# Substitutions in a nanobody against a Burkholderiaceae protein

The target is a gamma-butyrobetaine hydroxylase-like N-terminal domain-containing protein from Burkholderiaceae.

Target sequence: MTAPTELVLDHAARALTLRWADGGTQRIDYARLRRACPCAACRALRRRGMVVVAPADLTLAGVEPVGYGICVAFGDGHARGIYPWAYLAELRDDGENAPIDASCADV

Starting nanobody, numbered sequentially along its chain: QVQLQESGGGLVQPGGSLRLSCAASGFTFDDSTMSWVRQAPGEGREWVSVISGAIPEPAYVDSVKGRFTIARDNVKNTLYLLMDSLKSDDTAVYYCAKSIFDDSHNLREYWGQGTQVTVSS

Folding the sequences together gives this model.
């Protein structure tokens, strides 16, 4: 999966925006990222039908690009998620389910 | 500022080996995230491997696992890609890459000029 042509952290709006090579644009709230976290613990919660809690005013504590995606640390202390570019590209508007089992996030 | 220069490419037979090098300057090299990407003729760039202090061990695209090894030398500020068991599908220009968020929180990507790897039977 190819990296986006643009990635911007909008801390004031608590969202990130991406632009992909095909020109598609995407905006993902930090709370949506948190609910969609692909780490093993969060995937297990979603498979059991449980809700991952994410307040609307959630902040990011840090973001590290890692070649195939980003490693995200949230202001609630959760820092286990690595989000591959393909996984990010498949996320939709706020309120959508996580697209798939995030097995690539275990890389 | 950030400067990257790849070397070590060449023509090799299938099953052969190469070691690519990337000389890096303009940023704190130790434990930083650095990666290799490649671009085959007529194709987009493909991520190949990454090394980072932020992940517990280097990661690789599935097609090169077990054959390629990413490594770095913090004394020489040099990133390596050790390529074994090369296949014709590995033919590409190989780039080392560094991504950094700038002061405006935009992700900035830096690349070298690339080094050509050609695997021909």
């Amino acid at each position: 999966m190819t990296a986006p042509t643009e990635l911007v952290l909008d801390h004031a709006a608590r969202a990130l925006t991406l632009r992909w090579a095909d020109g598609g644009t995407q905006r993902i709230d930090y709370a949506r990222l948190r609910r969609a976290c692909p780490c093993a613990a969060c995937r297990a919660l979603r498979r059991r039908g449980m809700v991952v809690v994410a307040p609307a005013d959630l902040t990011l504590a840090g973001v590290e690009p890692v070649g195939y995606g980003i490693c995200v640390a949230f202001g609630d202390g959760h820092a286990r998620g690595i989000y591959p570019w393909a996984y990010l590209a498949e996320l939709r508007d706020d309120g959508e389910n996580a697209p798939i089992d995030a097995s690539c996030a275990d890389v | 500022q950030v400067q990257l220069q790849e070397s070590g490419g060449g023509l090799v037979q299938p099953g052969g080996s190469l070691r690519l090098s990337c000389a890096a300057s303009g940023f704190t090299f130790d434990d930083s995230t650095m990666s290799w990407v490649r671009q085959a003729p007529g194709e987009g760039r493909e991520w190949v491997s990454v090394i980072s202090g932020a992940i517990p061990e280097p990661a690789y695209v599935d097609s090169v696992k077990g054959r390629f090894t990413i490594a770095r030398d913090n004394v020489k500020n040099t990133l390596y890609l050790l390529m074994d068991s090369l296949k014709s599908d590995d033919t590409a220009v190989y780039y080392c890459a560094k991504s950094i968020f700038d002061d405006s929180h935009n992700l900035r990507e830096y690349w070298g000029q690339g080094t050509q790897v050609t695997v021909s039977s």

Every structure and outcome here is computed, and none comes from an experiment.

## S35L and L107I

Binder S35 grazes target G67, while binder L107, in CDR3, packs against target L7 and P65 and shares a backbone hydrogen bond with L7. Do these substitutions damage the interface?

Result: Yes, predicted binding suffers badly. The mutant has no reliable pose, so neither substitution can be singled out.

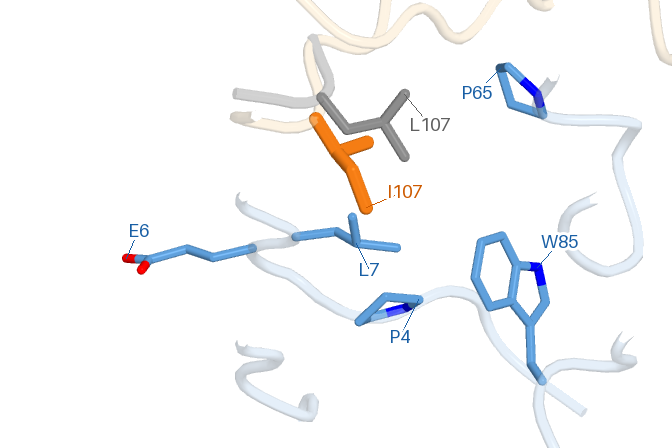
L107I laid onto the earlier pose near target L7, P65 and W85, with the old side chain gray, the new orange and the target blue. In every panel, a dashed line is a polar contact in that particular model; the text counts only contacts that most of the models share.

## F101N and H105L

Binder F101 rests against target L7, L9, V63 and P65. Binder H105 touches target L9 and H11, bonding backbone to backbone with L9. Does this pair strengthen, weaken or preserve binding?

Result: It weakens binding greatly, by this prediction. No dependable pose emerges, but polar asparagine seems ill suited to so hydrophobic a patch.

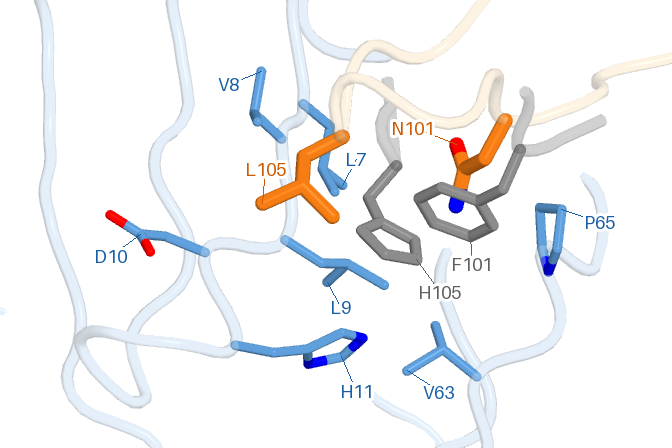
F101N and H105L laid onto the earlier pose near target L7, L9, H11 and P65.

## F101S

Here only the binder's ring on that patch changes. Does F101S retain less affinity than the current lead, still the starting design?

Result: Yes, it is predicted to retain far less. The mutant cannot be placed confidently, probably because small, polar serine cannot replace the ring's hydrophobic packing.

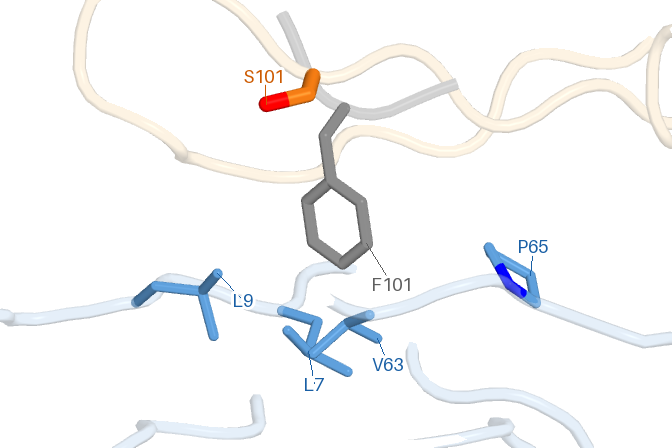
F101S with target L7, L9, V63 and P65.

## V50T, A54P and A59S

In the binder's CDR2, V50 contacts target V66 and Y68, A54 meets target E64, and A59 brushes target Y68. Would this mutant bind less well?

Result: Yes, far less well in the prediction. Added polarity or proline's constrained backbone could be responsible, though no trustworthy pose shows which.

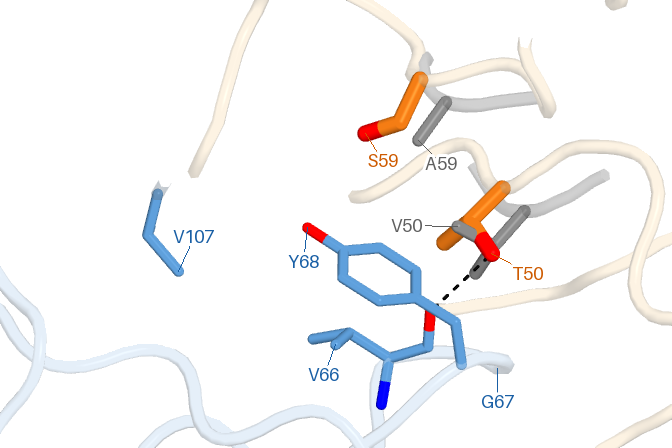
V50T and A59S with target V66, G67 and Y68.

## I55K

Binder I55 only skims target V66 and I82. Does a lysine here damage the interface?

Result: Yes, binding is expected to suffer severely. The pose is uncertain, but a charge may be unwelcome beside these nonpolar residues.

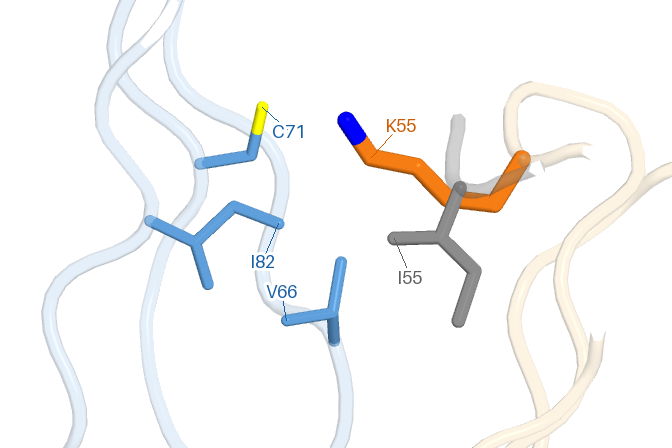
I55K laid onto the earlier pose near target V66, C71 and I82.

## F101L and L107H

Binder F101 and L107 both lean on target L7 and P65. Does replacing them strengthen, weaken or preserve binding?

Result: It weakens predicted binding sharply. No convincing pose remains. Shrinking one hydrophobic side chain and making the other polar plausibly undermines their shared packing.

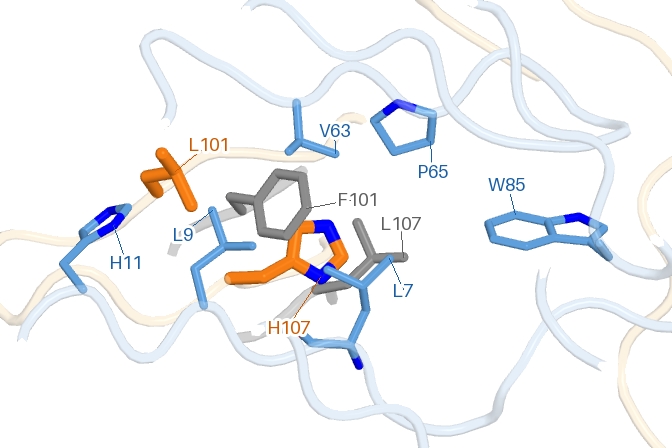
F101L and L107H with target L7, L9, P65 and W85.

## H105D

Binder H105 lies against target L9 and H11. Does an aspartate mutant retain less affinity than the current lead?

Result: No, it is predicted to hold more, and becomes the current lead. D105 keeps the backbone bond and packing with target L9 but no longer rests on H11. The histidine ring appears dispensable, although the contacts do not explain the gain.

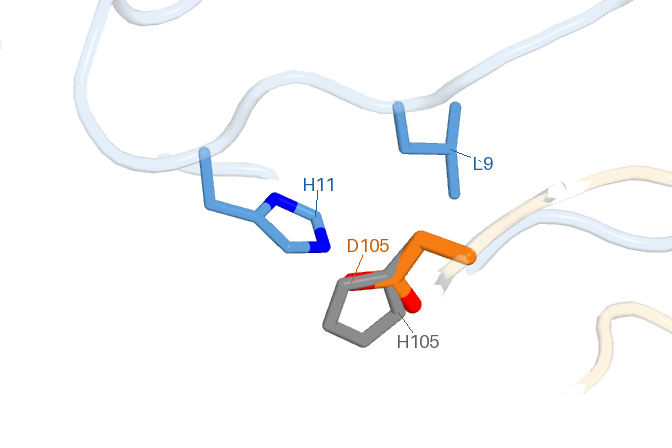
H105D with target L9 and H11.

## I100T and N106T

Binder I100 lightly touches target P65, and binder N106 grazes target L7 and V8. Would the double threonine mutant bind less well?

Result: No, it is expected to bind better, and both substitutions carry forward. T100 stays peripheral, while T106 packs against target V8, perhaps helped by its methyl group. Binder V50 gains packing with target G67 and binder L107 with target W85, while binder T33 loses it with target E64. Neither substitution can take sole credit.

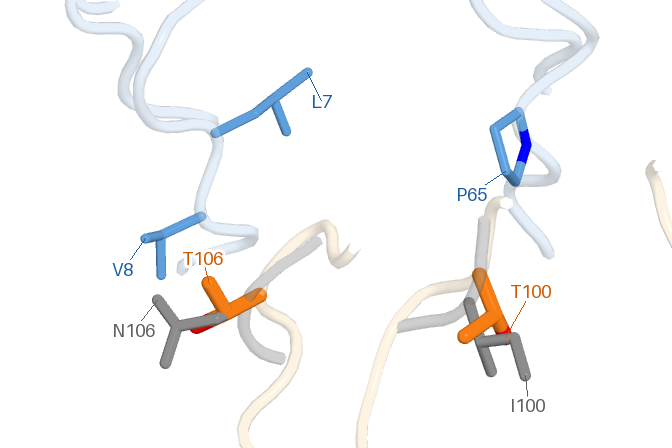
N106T and I100T with target L7, V8 and P65.

## S99R, L107F and E109F

On the binder, S99 contacts target P65, L107 meets target L7, P65 and W85, and E109 brushes target A3. Do these larger side chains damage the interface?

Result: Yes, modelled binding suffers heavily. Crowding is plausible, but without a reliable pose the cause stays open.

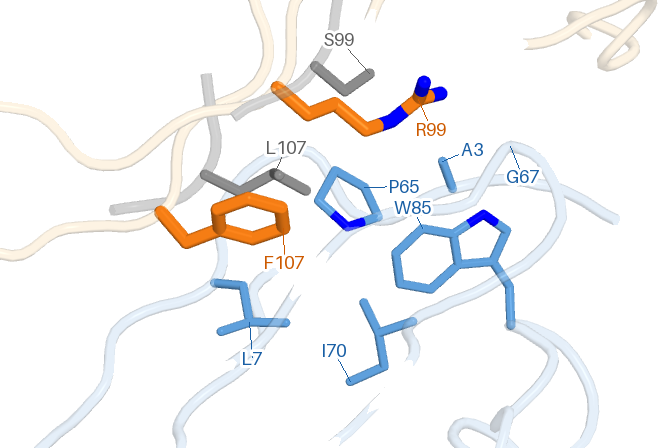
L107F and S99R with target L7, P65, G67 and W85.

## S52A

Binder S52 makes slight contact with target P65 and V66. Does removing its hydroxyl strengthen, weaken or preserve binding?

Result: It roughly preserves predicted binding, and the current lead keeps serine. A52 skims target E64, P65 and V66, and binder A54 gains contact with target C71. Alanine is apparently small enough to fit.

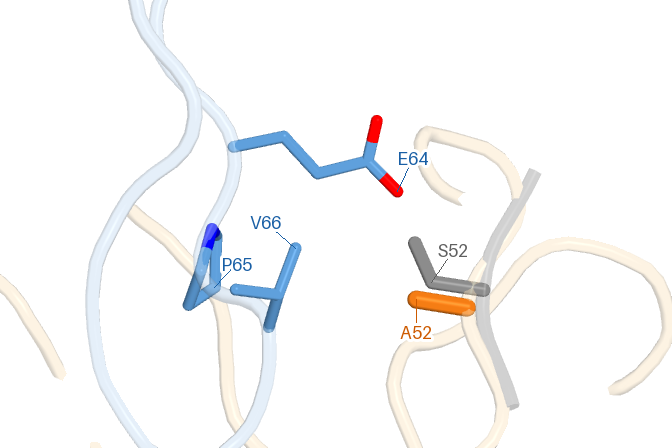
S52A with target E64, P65 and V66.

## T33V

Binder T33, in CDR1, hydrogen-bonds to the backbone of target P65 and packs against P65 and V66. Does the valine mutant retain less affinity?

Result: Yes, its computed affinity is far lower. V33 rests only against target E64. Valine has nearly threonine's shape but no hydroxyl, which points to the lost hydrogen bond as the cause.

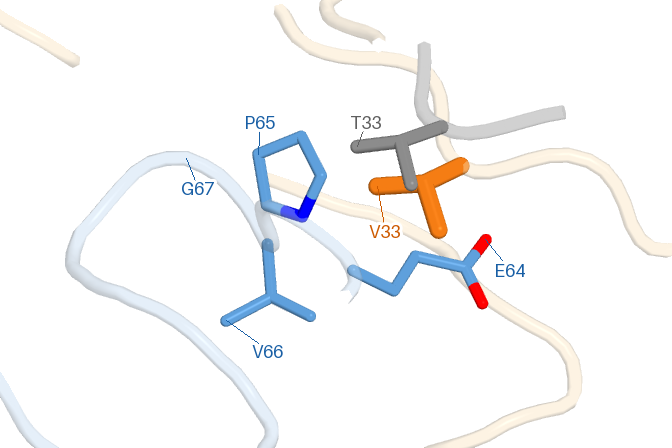
T33V with target E64, P65 and V66.

## G53R, L107F and E109V

On the binder, G53 has no steady partner, L107 lies against target L7, P65 and W85, and E109 grazes target A3. Would this mutant bind less well?

Result: No, it is predicted to bind better, and becomes the current lead. R53 forms a salt bridge with target E64, F107 keeps leucine's partners and backbone bond, and V109 makes no lasting contact. Binder S52 now bonds to the backbone of target P65 and packs against V66, binder A54 reaches target C71, and binder I55 loses packing with target V66. Charge pairing and fuller hydrophobic packing may both help, but neither is tested alone.

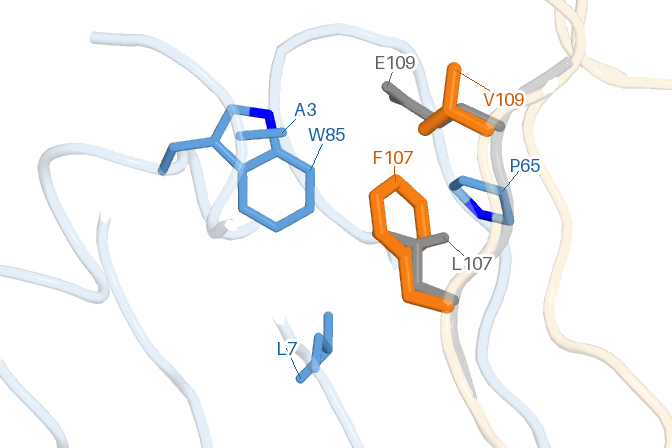
L107F and E109V with target A3, L7, P65 and W85.

## T33I and F101Y

Binder T33 now hydrogen-bonds to target E64 and P65, while binder F101 contacts target L7, L9, V63, P65 and I70. Do these substitutions damage the interface?

Result: Yes, predicted binding suffers greatly. No confident placement emerges. Isoleucine removes a bonding hydroxyl and tyrosine adds one amid nonpolar residues, so either could be costly.

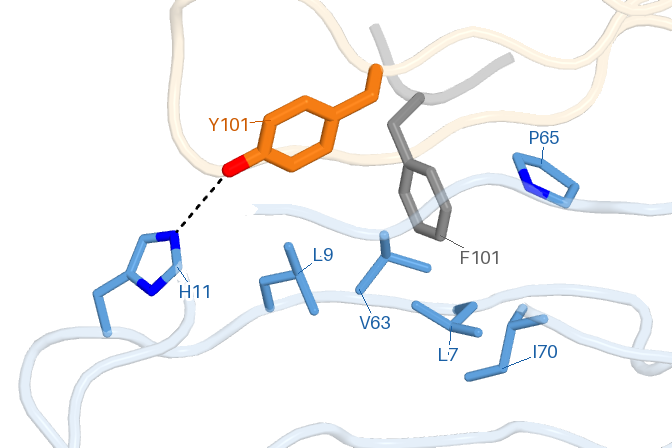
F101Y with target L7, L9, V63, P65 and I70.

## S52M

Binder S52 bonds to the backbone of target P65 and touches V66. Does methionine strengthen, weaken or preserve binding?

Result: It weakens binding greatly, by this prediction. M52 still touches V66 but loses the bond. Binder R53 gains a backbone hydrogen bond to target E64, yet binder T33 and A54 lose packing. Since alanine is tolerated in an earlier lead, bulk may be the larger problem.

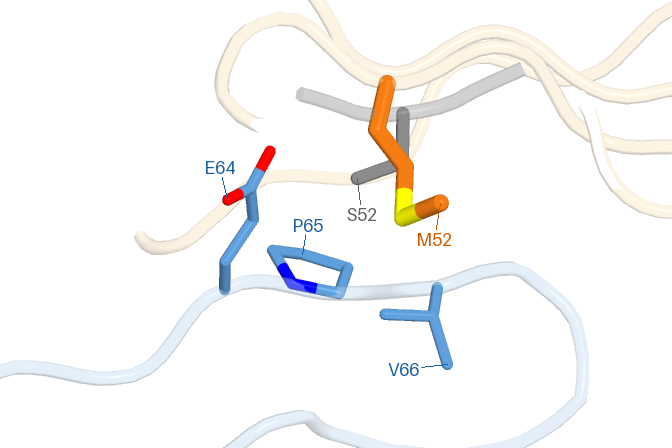
S52M with target E64, P65 and V66.

## S52T, S99I and F107P

Binder S52, S99 and F107 all meet target P65, and F107 also pairs backbones with target L7. Does this mutant retain less affinity?

Result: Yes, far less is predicted. The pose is unresolved. Proline lacks a backbone NH and could disrupt that pairing, while the branched side chains might crowd P65.

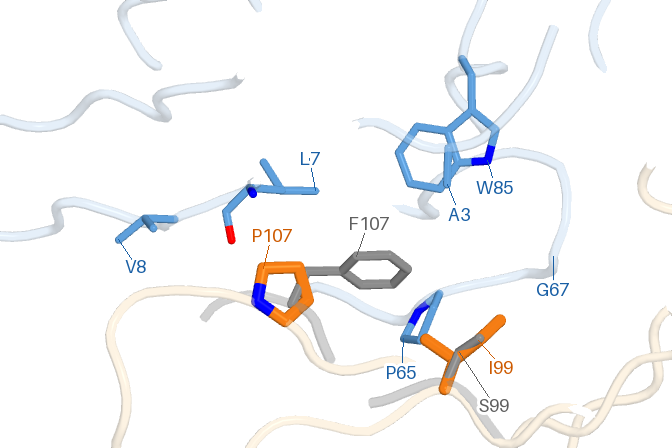
F107P and S99I laid onto the earlier pose near target L7, P65 and W85.

## T33I, D105F and T106V

On the binder, T33 bonds to target E64 and P65, D105 pairs backbones with target L9, and T106 touches target V8. Would this more hydrophobic mutant bind less well?

Result: Yes, much less well as modelled. It has no dependable pose. Losing the T33 hydroxyl may suffice, which leaves the other substitutions unjudged.

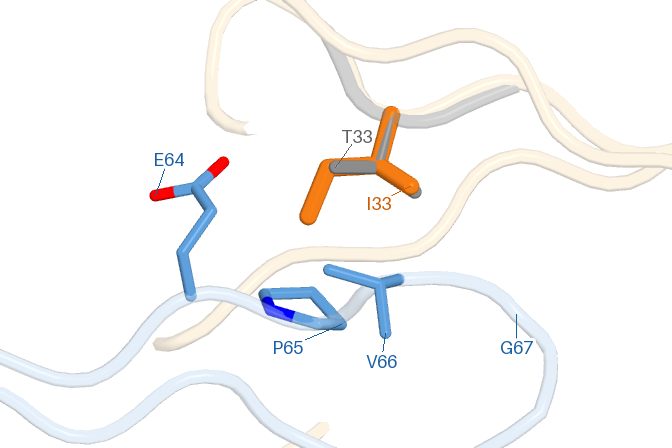
T33I laid onto the earlier pose near target E64, P65 and V66.

## S99R

Binder S99 sits against target P65. Does arginine alone damage the interface?

Result: Yes, computed binding suffers badly. R99 reaches target P65 and G67, and binder I55 regains target V66. However, binder T33 and S52 lose packing with V66, as does framework W47 with G67. The long side chain probably displaces its neighbours.

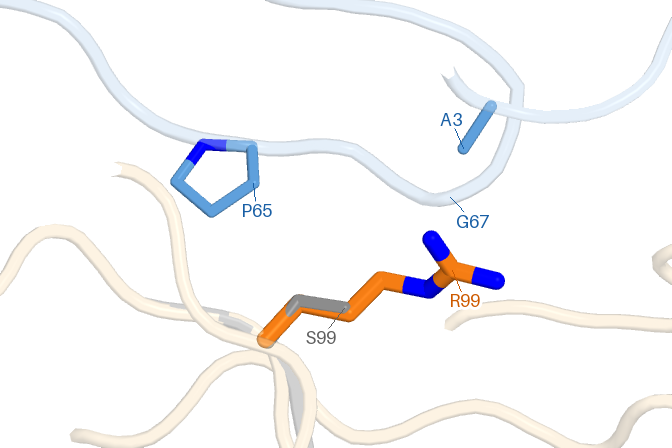
S99R with target A3, P65 and G67.

## T33I, V50L and S99M

Binder T33 bonds to target E64 and P65, binder V50 covers target V66 through Y68, and binder S99 touches P65. Do these substitutions strengthen, weaken or preserve binding?

Result: They weaken predicted binding severely. No reliable pose results, perhaps through lost hydrogen bonds and excess bulk.

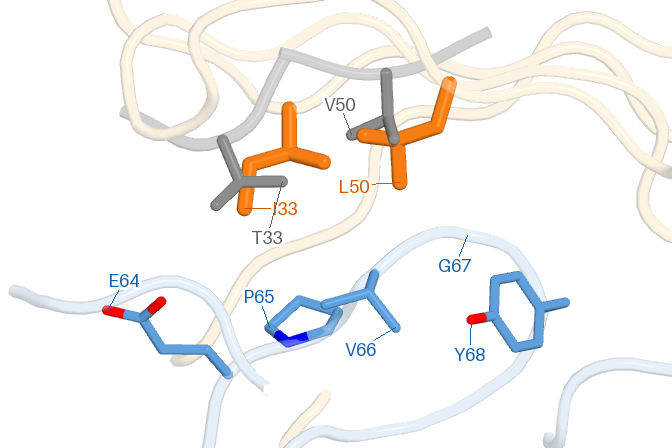
T33I and V50L with target E64 through Y68.

## F101L and F107L

Binder F101 spans target L7, L9, V63, P65 and I70, and binder F107 meets target L7, P65 and W85. Does the double leucine mutant retain less affinity?

Result: Yes, it is expected to retain far less. L107 keeps its partners, but L101 holds only target L9, and binder S52 loses its hydrogen bond and packing. This suggests position 101 as the main cause, without isolating it.

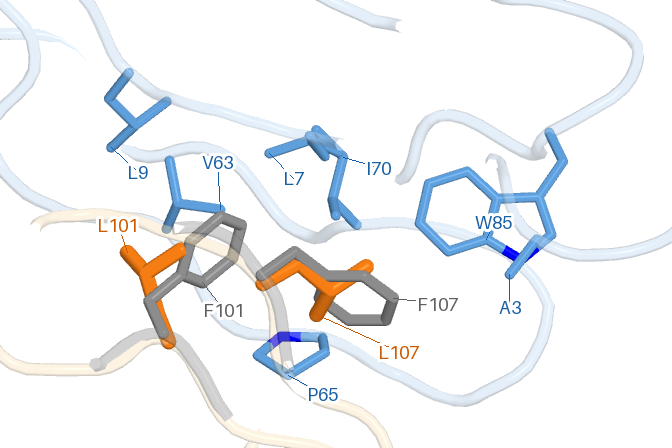
F107L and F101L with target L7, L9, V63, P65 and W85.

## What this target wants from a binder

The best design overall carries G53R, I100T, H105D, N106T, L107F and E109V, and is predicted to bind far better than the start, with a confidently modelled interface.

Final sequence: QVQLQESGGGLVQPGGSLRLSCAASGFTFDDSTMSWVRQAPGEGREWVSVISRAIPEPAYVDSVKGRFTIARDNVKNTLYLLMDSLKSDDTAVYYCAKSTFDDSDTFRVYWGQGTQVTVSS

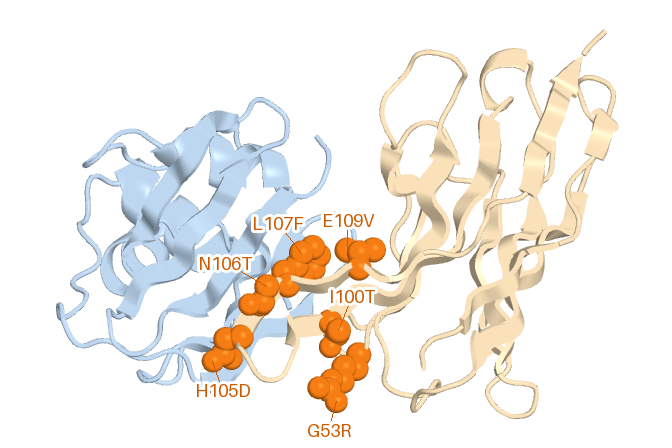
The final complex, with the target pale blue, the binder pale orange and side chains that differ from the start as orange spheres.

The predictions favor phenylalanine at binder position 101, covering target L7, L9, V63, P65 and I70, and phenylalanine or leucine at 107, against target L7, P65 and W85. Binder D105 and F107 supply backbone bonds to the target's L7 to L9 strand, with T106 packing between them.

Along target E64 to Y68, they favor a binder with threonine's hydroxyl at 33, small residues at 52 and 99, and nonpolar packing from W47 and V50. Arginine at 53 appears to complement target E64.

They disfavor a binder that loses the ring at 101 or the hydroxyl at 33, carries long side chains at 52 or 99, or puts lysine at 55.